# Mutations in a nanobody modelled against a dynein light chain

The target was a dynein light chain from the fluke family Opisthorchiidae, possibly a single domain of the protein.

Target sequence: MSEVKMIQSELPEAMEGSAVSYAKDAMKLRTTESEMAKHVKTKMDAAFGKHWHCVVGKNFGSYVTHDPGNYVFFYVDKMAFQISRFG

Starting nanobody sequence: QVQLQESGGGLVQAGGSLRLSCTVSGRTSSNQRLGWFRQAAGKGREFVAAMRVELLITYHTDSVKGRFTISKDSAKNTMYLQMNSLKPEDTAVYYCAHTDKPGNVRIPENWDNWGQGTQVTVSS

The site comprised the target's N-terminal residues, a strand running from Val4 towards Ser9, and a helical face extending from Glu13 to Lys24. All structures and effects on binding described here were computed, and none was measured. Residues are numbered sequentially along each chain, without an antibody numbering scheme. Each step mutated the nanobody and was compared with the parent sequence, the best design up to that point.

## L55Y

Leu55, in CDR2, was replaced with tyrosine. The starting nanobody could not be placed reliably on the target, so the leucine had no known partners. The mutation was expected to hurt binding and was discarded. The variant's placement was just as uncertain, leaving no contacts to explain the result.

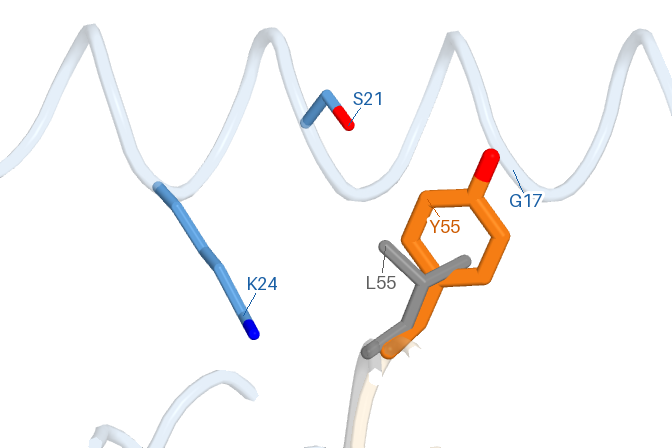
L55Y near target Gly17, Ser21 and Lys24, with the old side chain in gray, the new one in orange and target residues in blue. Dashes in these pictures mark polar contacts in a single prediction; the text follows the consensus of the predictions, so the two can differ.

## Y59H

Tyr59, also in CDR2 and likewise without assignable contacts, became histidine. By the model, this variant was less likely to bind. It too lacked a dependable orientation, so no structural reason could be given, and tyrosine stayed.

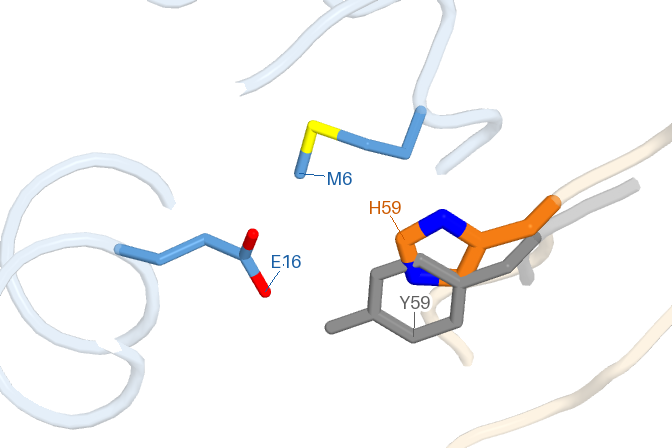
Y59H with target Met6 and Glu16.

## I57L

CDR2 residue Ile57, whose partners were also undefined, was exchanged for its isomer leucine. The change was predicted to be advantageous and entered the parent sequence. A well-defined complex now emerged, with Leu57 resting against target Val4, Met6 and Val20. Leucine branches one carbon farther from the backbone than isoleucine, which may have suited this hydrophobic patch between strand and helix.

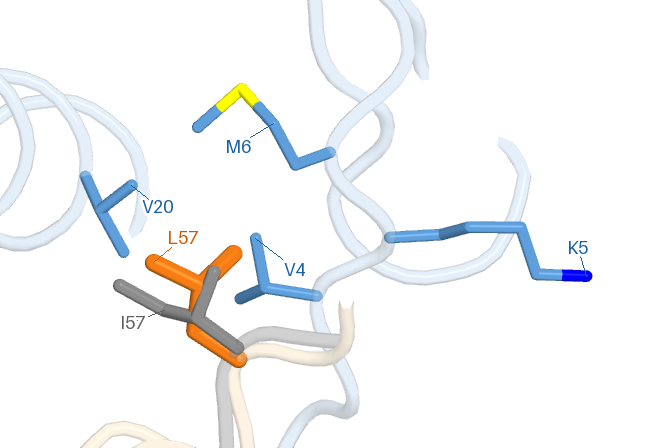
I57L among target Val4, Lys5, Met6 and Val20.

## Y59V

Valine was substituted for Tyr59, which in the new parent lay against target Met6 and formed a hydrogen bond with Glu16. The model made binding far less likely and no longer settled on an arrangement of the two proteins. Valine is short and has no hydroxyl, so it probably could supply neither interaction. The mutation was dropped.

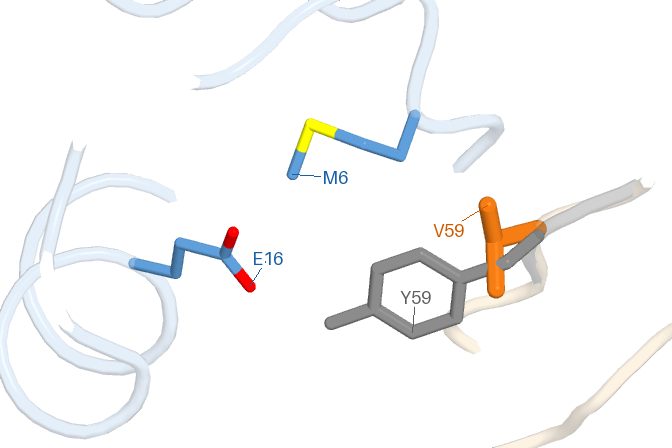
Y59V, overlaid on the parent's pose, with target Met6 and Glu16.

## L55F

Nanobody Leu55 contacted target Val20, and its backbone hydrogen-bonded to Lys24. Changing it to phenylalanine was expected to hurt, so leucine remained. Phe55 kept both interactions and also reached target Gly17, while nanobody Arg52 gained a salt bridge with Glu16. These additions did not explain the decline, although the earlier tyrosine result also suggested that an aromatic ring fitted less well here.

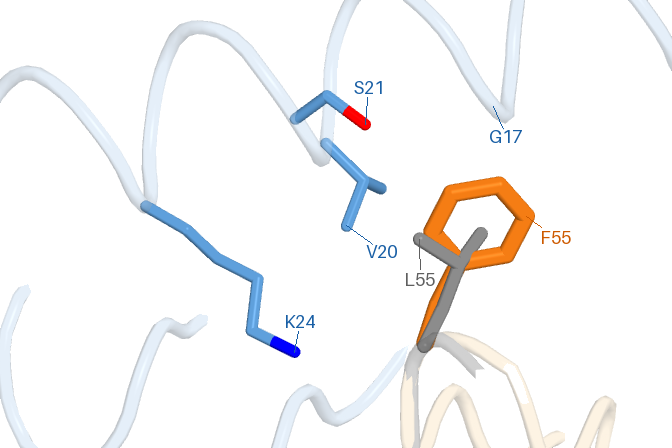
L55F beside target Gly17, Val20, Ser21 and Lys24.

## P102E

Pro102, in CDR3, only grazed target Glu13 and was mutated to glutamate. This was predicted to help, and the variant became the parent sequence. Glu102 made equally marginal contact with Glu13, so the contacts did not account for the gain. Since two acidic side chains would ordinarily repel, the benefit may have come from removing proline's constraint on the loop.

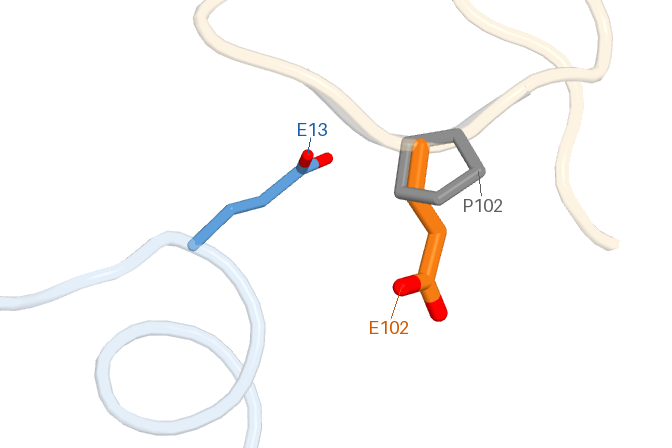
P102E and target Glu13.

## T58D

Aspartate replaced Thr58 in CDR2. The threonine's backbone paired with those of target Val4 and Met6, as neighbouring strands do in a sheet, and it made a further hydrogen bond to the Val4 backbone. The mutation was predicted to be severely damaging and was rejected. No reliable complex remained. Aspartate favors strands poorly and would have brought negative charge near target Glu3, either of which could have disturbed the pairing.

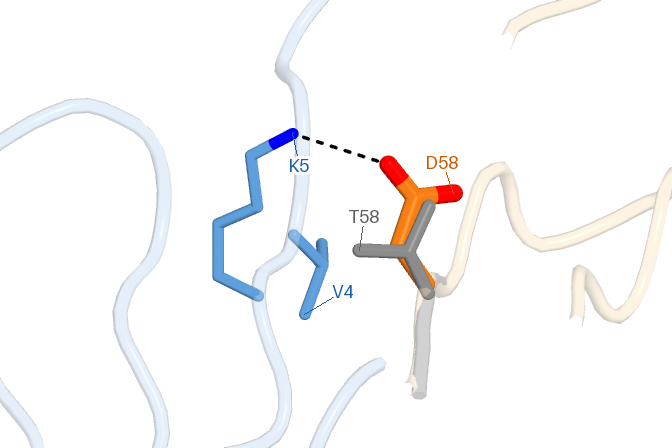
T58D alongside target Val4 and Lys5.

## Y59I

Nanobody Tyr59, still contacting target Met6 and Glu16, was changed to isoleucine. Binding became much less likely, by the model, and the nanobody lost its defined position. Slightly more hydrophobic bulk than valine offered was apparently no substitute for the ring and hydroxyl, and tyrosine was retained.

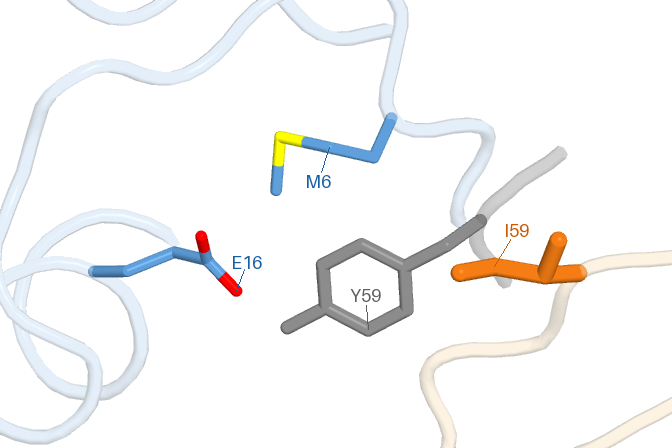
Y59I next to target Met6 and Glu16.

## L55V

Leu55, with its side chain on target Val20 and its backbone bonded to Lys24, was shortened to valine. This was expected to hurt considerably and was not kept. The variant could not be positioned with any certainty. Valine preserved the hydrophobic character, so the likely problem was shape: it branches close to the backbone and may have fallen short of the helix.

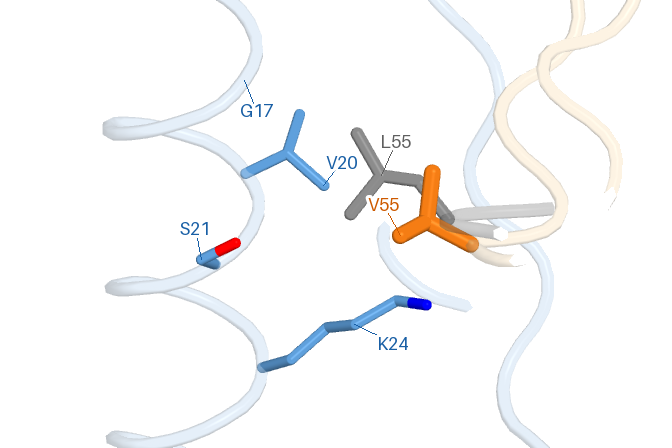
L55V, superimposed on the parent's pose, with target Gly17, Val20, Ser21 and Lys24.

## L57P

Proline was introduced in place of Leu57, which sat against target Val4, Met6 and Val20. The prediction was of heavy damage, and the parent was unchanged. The model found no consistent binding mode. Proline probably could not fill the patch, and its ring may have distorted the backbone between nanobody residues 56 and 58, where CDR2 ran along the target strand.

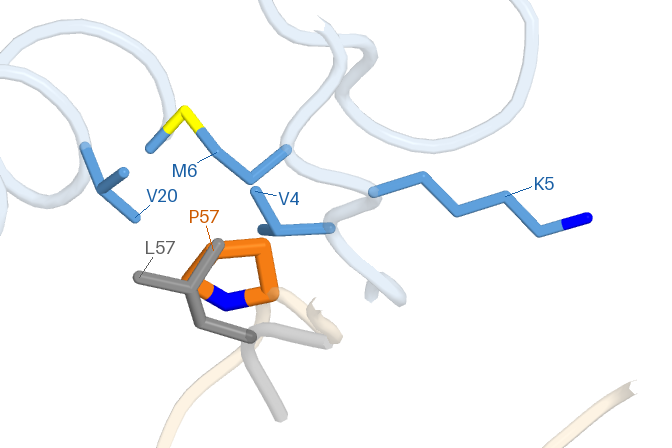
L57P, laid onto the parent's pose, with target Val4, Lys5, Met6 and Val20.

## Y59M

Methionine took the place of Tyr59, the partner of target Met6 and Glu16. This variant was far less likely to bind, by the model, and was set aside. Its placement was again unresolved. Methionine has length and flexibility but cannot donate a side-chain hydrogen bond. Together with the histidine, valine and isoleucine results, this suggested a need for tyrosine's combination of ring, reach and hydroxyl.

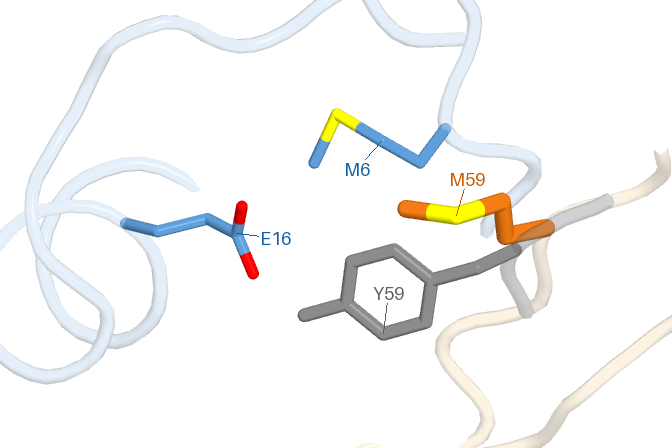
Y59M near target Met6 and Glu16.

## E54K/W111F

Two mutations were made together. Glu54, in CDR2, lightly brushed target Met1 and Lys24, whereas Trp111, in CDR3, had no persistent contact with the target. The pair was predicted to be advantageous, and both were carried forward. Neither Lys54 nor Phe111 engaged the target steadily, and nanobody Arg52 lost a salt bridge with Glu13. The contacts therefore left the gain unexplained, and it could not be assigned to either mutation alone.

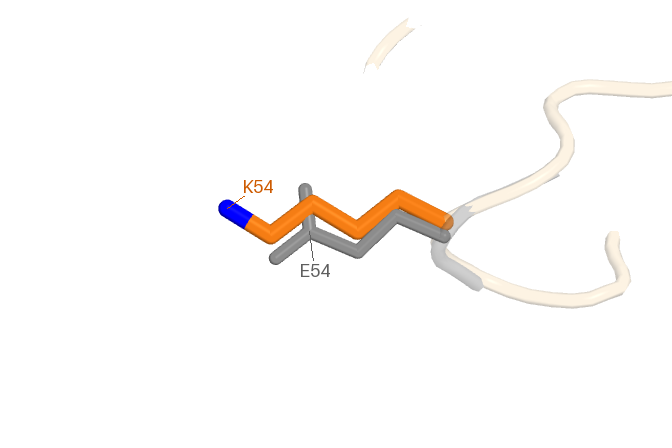
E54K, with no target residue close enough to be drawn.

## T58E

Nanobody Thr58, hydrogen-bonded to the backbones of target Val4 and Met6, was mutated to glutamate. The change was expected to hurt and was not adopted. Glu58 preserved the backbone pairing but lost the additional bond to Val4 and placed its carboxylate close to target Glu3. Repulsion was a plausible cause, consistent with the larger predicted penalty for aspartate.

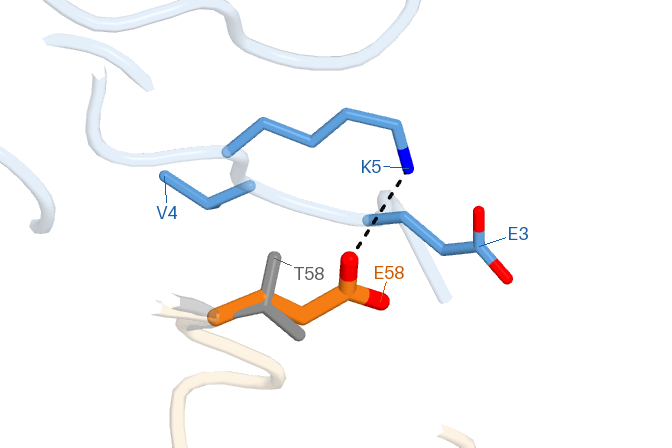
T58E with target Glu3, Val4 and Lys5.

## L55N

In the current parent, Leu55's one steady interaction was its backbone hydrogen bond to target Lys24. Substituting asparagine was predicted to be very damaging, and leucine was again kept. The variant had no trustworthy orientation. Asparagine resembles leucine in outline but is polar, so the result suggested that the nearby helical surface favored a hydrophobic side chain.

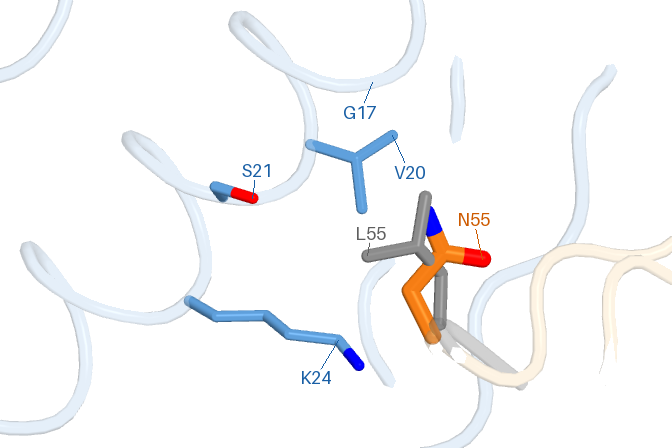
L55N, placed on the parent's pose, with target Gly17, Val20, Ser21 and Lys24.

## R52K

Arg52, in CDR2, lay against target Glu13 and hydrogen-bonded to its backbone. Its replacement by lysine was expected to hurt greatly and was discarded. Lys52 formed salt bridges with both Glu13 and Glu16 but lost arginine's packing and backbone bond. Positive charge alone thus seemed insufficient, and the flat guanidinium group, with its several hydrogen-bond donors, probably mattered more.

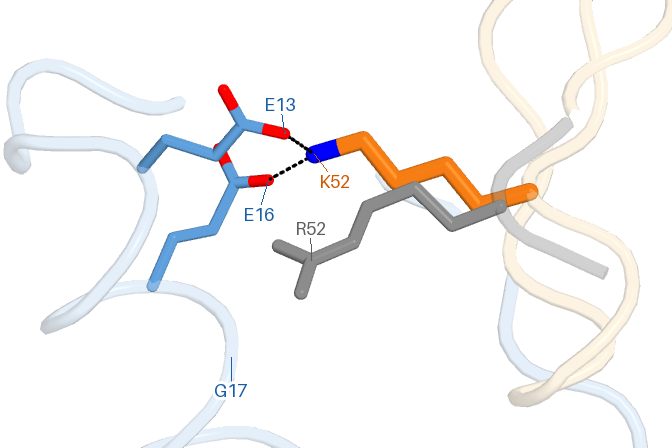
R52K facing target Glu13, Glu16 and Gly17.

## T58L

Leucine was substituted for Thr58, which still paired with the backbones of target Val4 and Met6 and made its extra bond to Val4. By the model, the variant was more likely to bind, and it became the parent sequence. Leu58 maintained the pairing, gave up the extra bond and settled against target Glu3. Unlike the two acidic replacements, it could presumably cover the nonpolar stem of that glutamate without repelling its charge.

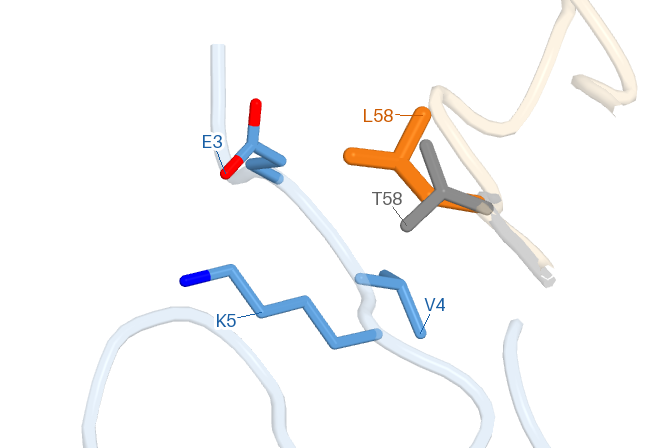
T58L against target Glu3, Val4 and Lys5.

## The resulting design and what the target favored

The best design overall carried E54K/L57L's neighbouring changes in CDR2 and two in CDR3, in full E54K/I57L/T58L/P102E/W111F. It was predicted to be far more likely to bind than the starting nanobody, and its interface was modelled with confidence.

Final nanobody sequence: QVQLQESGGGLVQAGGSLRLSCTVSGRTSSNQRLGWFRQAAGKGREFVAAMRVKLLLLYHTDSVKGRFTISKDSAKNTMYLQMNSLKPEDTAVYYCAHTDKEGNVRIPENFDNWGQGTQVTVSS

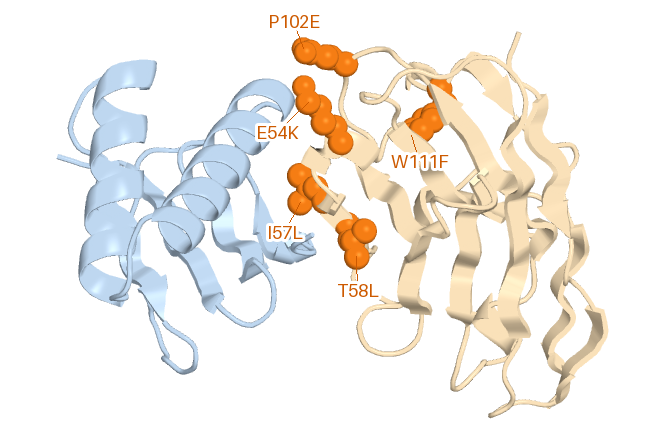
The whole final complex, with the target in pale blue, the nanobody in pale orange and side chains that differ from the start as orange spheres.

CDR2 carried most of the modelled interface. The backbones of nanobody Leu56 and Leu58 paired with target Val4, and Leu58 also with Met6, while their side chains covered Met1 and Glu3, respectively. Leu57 joined the target's strand and helix through Val4, Met6 and Val20. Leu55 rested on Gly17 and Val20 and bonded through its backbone to Lys24, and Tyr59 linked Met6 with Glu16.

Polar contacts centred on target Glu13, which formed a salt bridge with Arg33 of CDR1 and hydrogen bonds with Arg52 and the backbone of Gly103. Nanobody Glu102 was close by as well, despite its like charge. Framework residue Lys65 bonded to the backbone of target Ile7. Positions 33, 56, 65 and 103 were never varied, so their preferences remained untested.

The predictions favored an intact strand pairing, with leucine at nanobody positions 55, 57 and 58, tyrosine at 59 and arginine at 52. They disfavored aromatic, shorter or polar replacements at 55, proline at 57, acidic residues at 58, lysine at 52 and every tested substitute for Tyr59. Side-chain shape appeared to count for more than added contacts or salt bridges, while the gains from P102E and E54K/W111F had no evident explanation at the interface.